An aspartate on a helix sits at the heart of this site, with a tryptophan one turn away. The target is an antitoxin SocA-like Panacea domain-containing protein from Eubacteriales, and the binder is an antibody Fv.

Target sequence: MEKDFEKSLNPHLQKAIDDYVQGEKDSVSYLDCLWGEVYGSINSDLWSGCLTAEQADYLRKKYLYAQEQEPKMDMKL

Starting design: VH: EVQLVESGGGLVQPKGSLKLSCAASGFTFSSYWMNWVRQAPGKGLEWVARILRKRNNYVTYYADSVKDRFTISRDDSQSMLYLQMNNLKTEDTAMYYCVRFVFLYWGQGTSVTVSS VL: DIQMTQSPASLSASVGETVTITCRASGNVSVSAAWFQQKQGKSPQLLVYNTNILMDGVPSRFSGSGSGTQYSLKINSLQPEDFGSYYCQHIEGEPRTFGGGTKLEIK

The two are predicted to dock like this:
Amino acid sequence: MEKDFEKSLNPHLQKAIDDYVQGEKDSVSYLDCLWGEVYGSINSDLWSGCLTAEQADYLRKKYLYAQEQEPKMDMKL
Amino acid sequence: EVQLVESGGGLVQPKGSLKLSCAASGFTFSSYWMNWVRQAPGKGLEWVARILRKRNNYVTYYADSVKDRFTISRDDSQSMLYLQMNNLKTEDTAMYYCVRFVFLYWGQGTSVTVSS
Amino acid sequence: DIQMTQSPASLSASVGETVTITCRASGNVSVSAAWFQQKQGKSPQLLVYNTNILMDGVPSRFSGSGSGTQYSLKINSLQPEDFGSYYCQHIEGEPRTFGGGTKLEIK
């Protein structure tokens, strides 16, 4: 599930994520390098204030740590 | 919390066999490429094997020193990584570590001694 | 397979000094490197990934650099907790070969 802020990531970060996601699907031999680019780009955008700490943590969990998707809202509660 | 716990090490004679296990918890095991790395006593690190995840058809890679003798495998339903070691040699004596891609999380290791 | 030639094999230095450890990949193609620290009796810890990306929690006195076949780890203002062994690793293909290691001893 994509959050609203993900639709406007800095182009460098978006490219790093796209390259890593596609590289994993393709089993590329340099996947570790692509992982590193995502990791470094998230940290750089956190430093510069382009991401909040919560946004950076969300991206790390979603793309780097293979965390579960955010829970769906329970409509009965 | 990410945990990797190796087991199955021990003393074995040359040409013998041993199967190592790694129990994973605290993360979605099936989403990760996994590795074995070993370290002979007083020596450096040696990468041993890697297994990819289901979407990559569980492709495996081996160091030349263990190719055709060792088999890496995984059971995603049990969150287990394995290393089957056959035709063991004294130079296989080492601490064996279970390591998650990208080498960020390491287990504590299990000791294998191959002695004649 | 890519071989990683790490130097020096051992190094003795005082607190406050700056040290540099190097790794050279075999062949004539570019690679990328990771750097690990291993303290006595412990599992290795990742310091630097993709040549120059410092992992969270690693002190800023550590830095990585390199290109082509030559890679370096630099430790500025050496602290007592920095002693141990250091390993480079080739990360741009299979196999994921480690360097031979550098034992850093504090005088």

All structures and binding outcomes here come from computer prediction, not from measurement. Binder residues carry H: or L: for the heavy or light chain, each numbered sequentially, while target residues have no prefix. Each trial modifies the working design, the best so far.

Problem: What do L:I91->Y and L:E92->W do to the starting design?

Solution: Predicted affinity is far lower. In CDR-L3, L:I91 originally rests against D32 and C33, and L:E92 against C33. Two large rings may crowd this spot, but the variant cannot be placed reliably, so that is conjecture.

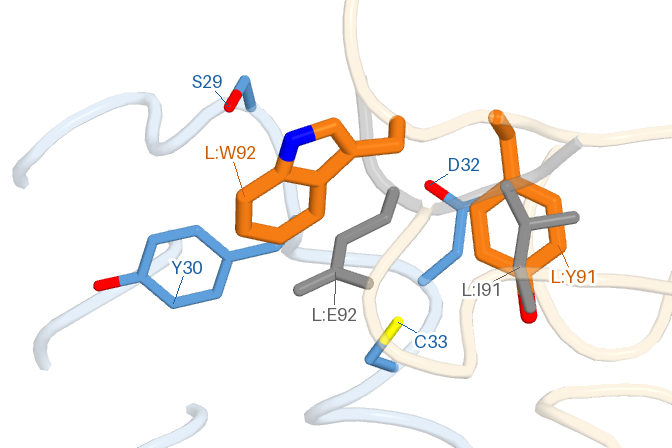
L:I91->Y and L:E92->W are overlaid on the earlier pose near Y30, D32 and C33, with old side chains gray, new ones orange and target residues blue. Here and below, any dashes link polar atoms that lie close in one sampled model; a bond that most other predictions lack is treated as absent in the text.

Problem: How do H:V102->G and L:M55->L fare?

Solution: They are inferior by the score. H:V102 in CDR-H3 and L:M55 in CDR-L2 both lean on W35, and the methionine also reaches Y39. Removing one side chain and branching the other may loosen this nonpolar cover, though the new arrangement is uncertain.

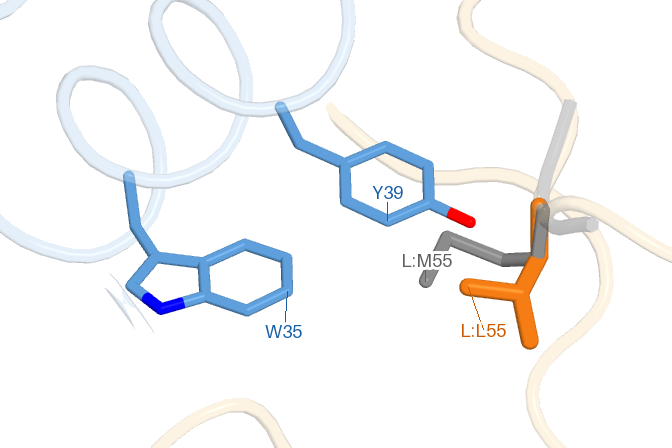
L:M55->L is overlaid on the earlier pose beside W35 and Y39.

Problem: What follows from H:R50->P and H:N56->G?

Solution: The pair is predicted to be very harmful. In CDR-H2, H:R50 forms a salt bridge with D32, while H:N56 hydrogen-bonds to S27 and the E24 backbone. No dependable pose emerges, but neither replacement has a side chain capable of those bonds.

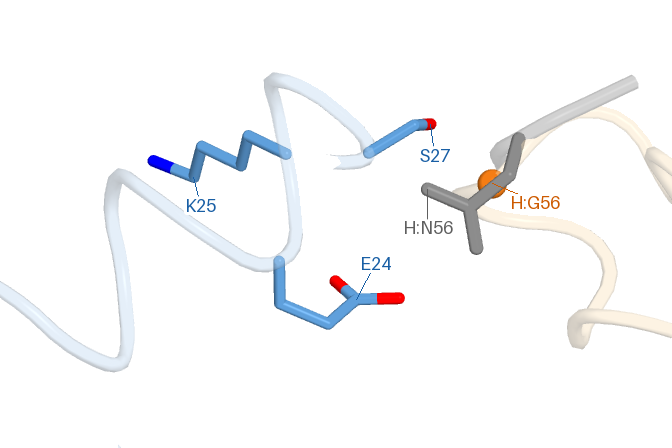
H:N56->G is set on the earlier pose near E24, K25 and S27.

Problem: What about L:Y49->W with L:N50->P?

Solution: The variant is far inferior by the score. Framework residue L:Y49 hydrogen-bonds to D32 and touches W35, and L:N50 bonds to E37 and the C33 backbone. Proline cannot donate such bonds and tryptophan needs more room, so either could explain the poorly defined complex.

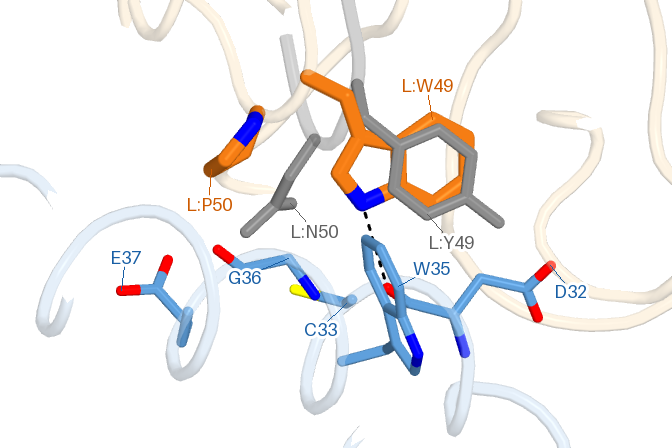
L:Y49->W and L:N50->P appear with D32, C33, W35 and E37.

Problem: Where do H:R53->A and H:V102->M lead?

Solution: They lead to much lower predicted affinity. Alanine cannot keep the salt bridge from H:R53 to E24, and methionine may be too long beside W35. Without a trustworthy pose, neither explanation is established.

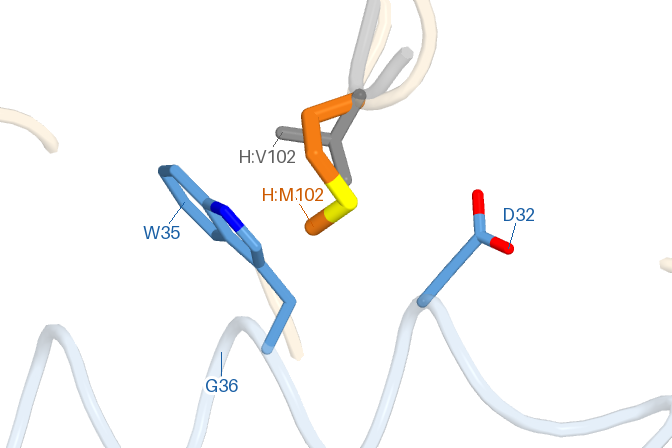
H:V102->M is laid onto the earlier pose by D32, W35 and G36.

Problem: How does the design respond to H:W33->K and L:N50->V?

Solution: These changes are predicted to be strongly harmful. H:W33 in CDR-H1 lies against E24, S27 and L31, hydrogen-bonding to E24. Lysine lacks its flat surface, and valine lacks the amide that L:N50 offers E37. The new contacts remain unresolved.

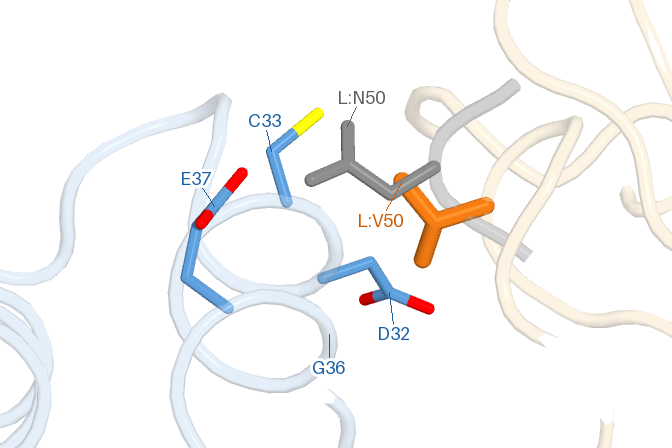
L:N50->V is shown among D32, C33, G36 and E37.

Problem: What happens with L:N50->F and L:M55->Y?

Solution: Predicted affinity ends up far lower. Rigid rings replace a small hydrogen-bonding group beside C33 and E37 and a flexible chain against W35 and Y39. CDR-L2 may no longer fit along the helix, although its placement is uncertain.

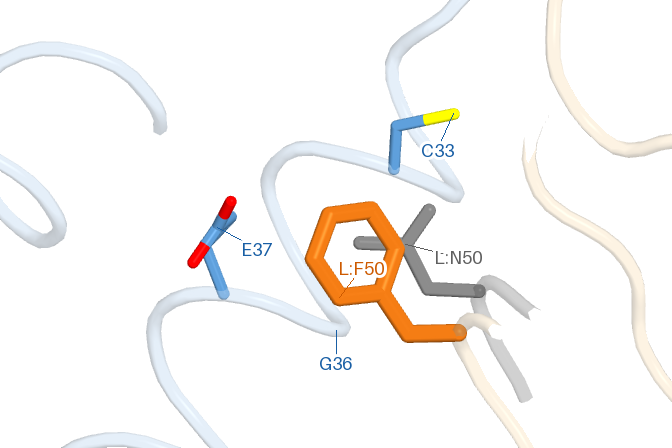
L:N50->F is drawn with C33, G36 and E37.

Problem: How do H:V102->L and L:Y49->H compare with the working design?

Solution: By the score, they are inferior. Both original residues touch W35, and the tyrosine also bonds to D32. A longer aliphatic chain and a shorter ring might fit there less well, but no reliable structure shows how.

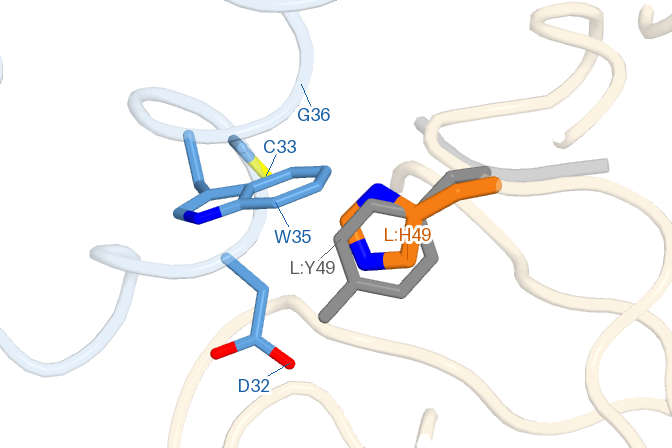
L:Y49->H appears near D32, C33, W35 and G36.

Problem: What comes of H:V102->A and L:E92->W?

Solution: The pair is predicted to be helpful and enters the working design. Alanine keeps the contact with W35, while L:W92 lies against Y30 where the glutamate touched C33. H:Y32 loses a hydrogen bond to the Y65 backbone. Aromatic packing and less negative charge near an acidic surface may outweigh that loss, though neither change is tested alone. Evidently tryptophan can fit here, which casts suspicion on L:I91->Y in the first trial.

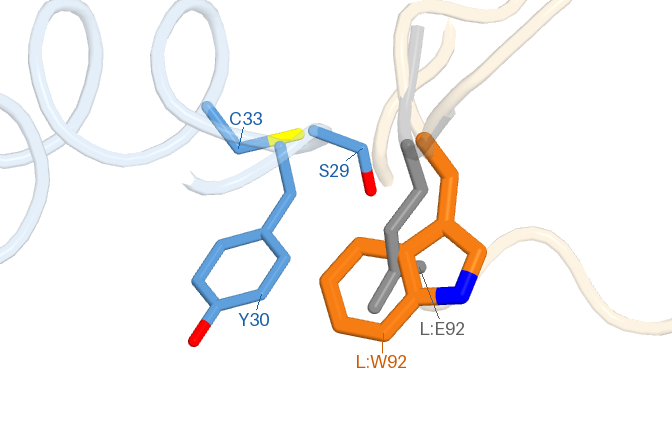
L:E92->W is shown with S29, Y30 and C33.

Problem: What is the effect of H:G26->F and L:R96->D?

Solution: The result is much inferior by the score. H:G26 only grazes Q67, whereas L:R96 makes a salt bridge with D32 and bonds to the S29 backbone. Aspartate plausibly repels D32, but the pose is unsettled and the phenylalanine may contribute.

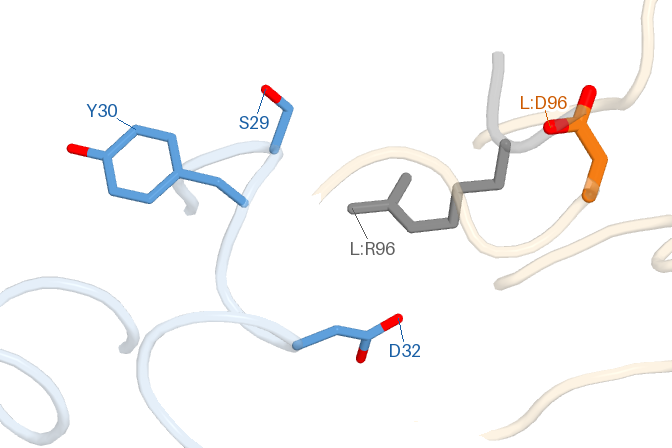
L:R96->D is drawn beside S29, Y30 and D32.

Problem: How do H:L104->F and L:Y49->K turn out?

Solution: Together they are predicted to be very harmful. In the working design, H:L104 just brushes Y65 and L:Y49 rests on G36. These modest contacts do not explain so large a drop, and the variant gives no convincing pose.

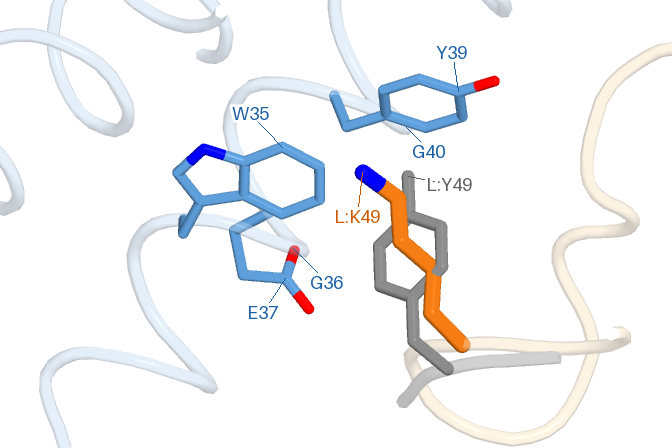
L:Y49->K is overlaid on the earlier pose near W35, G36 and E37.

Problem: What if L:Y49->H comes with L:I53->N?

Solution: This pair is predicted to be harmless but brings no gain, so it is not kept. Histidine touches W35 instead of G36. Asparagine retains the isoleucine's contact with Y39 and trades G40 for a hydrogen bond to the G36 backbone, while L:D56 loses its bond to N43. These shifts may cancel out.

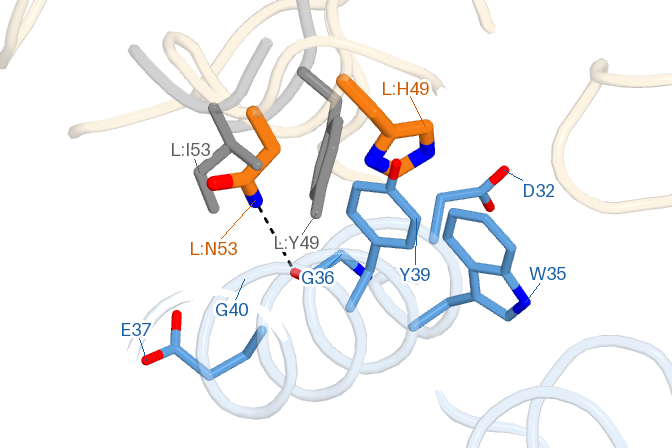
L:Y49->H and L:I53->N appear with W35, G36, Y39 and G40.

Problem: What do H:W33->Y and L:R96->Y bring?

Solution: Predicted affinity is higher, and both are carried forward. H:Y33 keeps L31 but lets go of E24 and S27. L:Y96 retains the S29 backbone bond while giving up D32, so that salt bridge appears dispensable. Elsewhere, the backbones of H:A102 and L:W92 gain hydrogen bonds to D32 and S29 respectively, and L:Y49 gains one to the D32 backbone. H:R55 loses its packing against E24, and H:N56 its bond there. The binder may be settling more closely around D32.

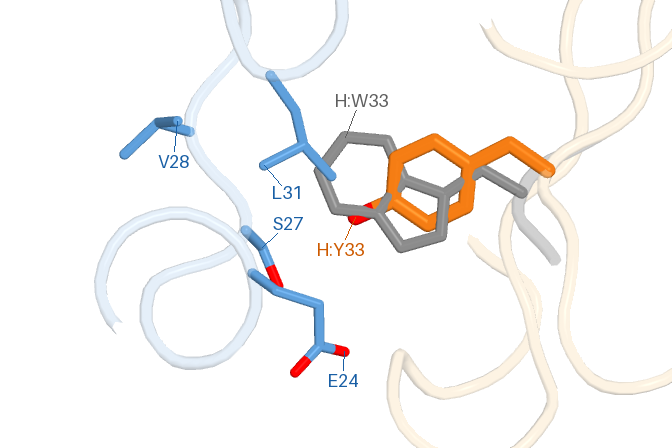
H:W33->Y is shown near E24, S27 and L31.

Problem: How do H:T28->I and H:R53->K perform?

Solution: They are superior by the score and join the working design. In CDR-H1, threonine hardly reaches Q67, but isoleucine lies along A66, Q67 and E68. Lysine preserves the arginine's packing and salt bridge with E24. H:N56 regains its E24 backbone bond as L:Y49 loses its bond to D32. The added loop contact is a plausible cause, though the changes are not separated.

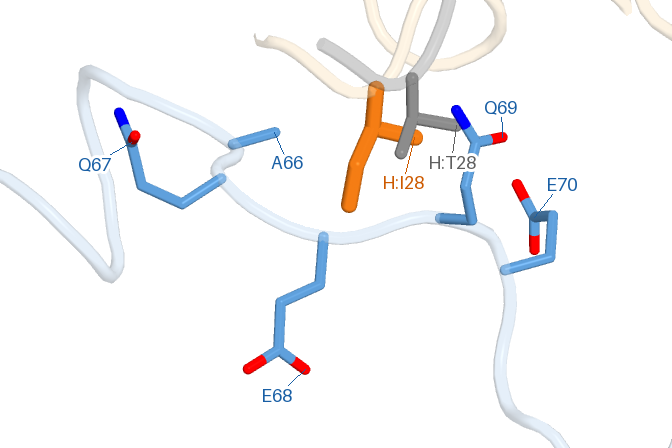
H:T28->I is drawn alongside A66, Q67 and E68.

Problem: What results from H:Y33->D and L:S32->A?

Solution: Predicted affinity is about the same, and the working design stands. Aspartate gives up L31 and finds no lasting partner, while alanine in CDR-L1 settles against C33, which serine scarcely met. Either the effects offset each other or both are small.

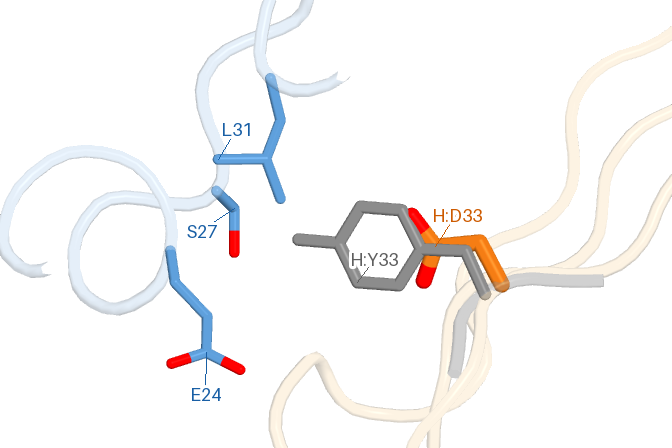
H:Y33->D appears with E24, S27 and L31.

Problem: What about H:N56->H with L:N50->Y?

Solution: The combination is predicted to be harmful and is set aside. Histidine keeps the E24 backbone bond but touches S27 without bonding to it. Tyrosine rests against C33 and E37, losing the hydrogen bonds to both. Extra bulk seems a poor substitute for these polar links.

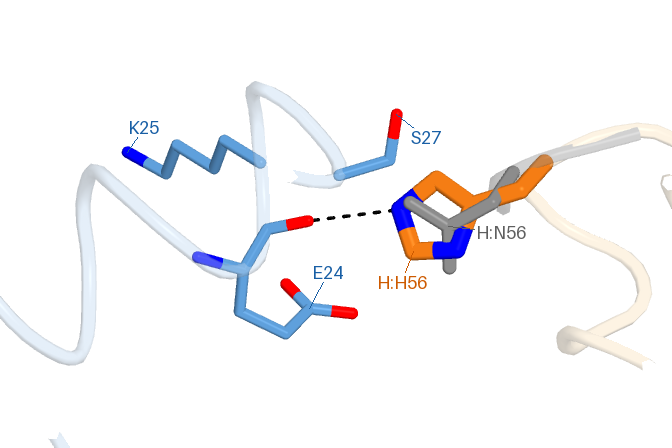
H:N56->H is shown beside E24, K25 and S27.

The best design carries H:T28->I, H:W33->Y, H:R53->K, H:V102->A, L:E92->W and L:R96->Y. Its predicted affinity is far higher than that of the starting design, and its interface is modelled with confidence.

Final design: VH: EVQLVESGGGLVQPKGSLKLSCAASGFIFSSYYMNWVRQAPGKGLEWVARILKKRNNYVTYYADSVKDRFTISRDDSQSMLYLQMNNLKTEDTAMYYCVRFAFLYWGQGTSVTVSS VL: DIQMTQSPASLSASVGETVTITCRASGNVSVSAAWFQQKQGKSPQLLVYNTNILMDGVPSRFSGSGSGTQYSLKINSLQPEDFGSYYCQHIWGEPYTFGGGTKLEIK

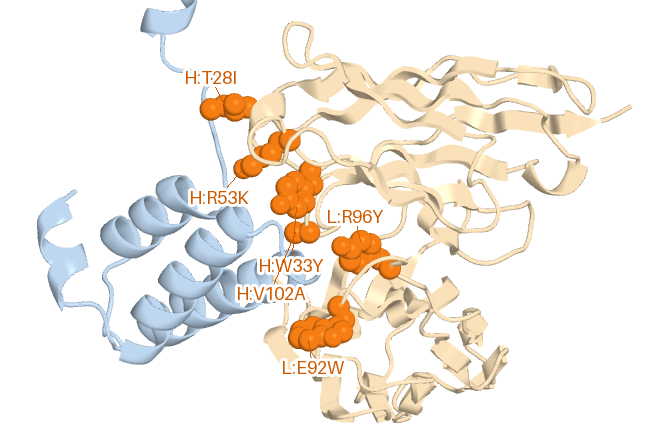
The whole final complex shows the target in pale blue and the binder in pale orange, with side chains that differ from the start as orange spheres.

The predictions favor a binder that meets this acidic site with positive charges: H:R50 at D32, and H:K53 and H:R55 at E24. Around W35 they favor the rings of H:F101 and L:Y49, a flexible L:M55 and a small H:A102. Compact polar residues supply hydrogen bonds, from L:N50 to C33 and E37, H:N56 to E24 and S27, and L:D56 to Y39 and N43. At the edges, nonpolar H:I28 suits the A66 to E68 loop, and aromatic L:W92 and L:Y96 suit S29 and Y30.

Because changes come in pairs, the cautions are inferences. The predictions argue against replacing L:N50, removing the charge at H:R50 or H:K53, facing D32 with an acid, and adding bulk at H:A102 or L:I91.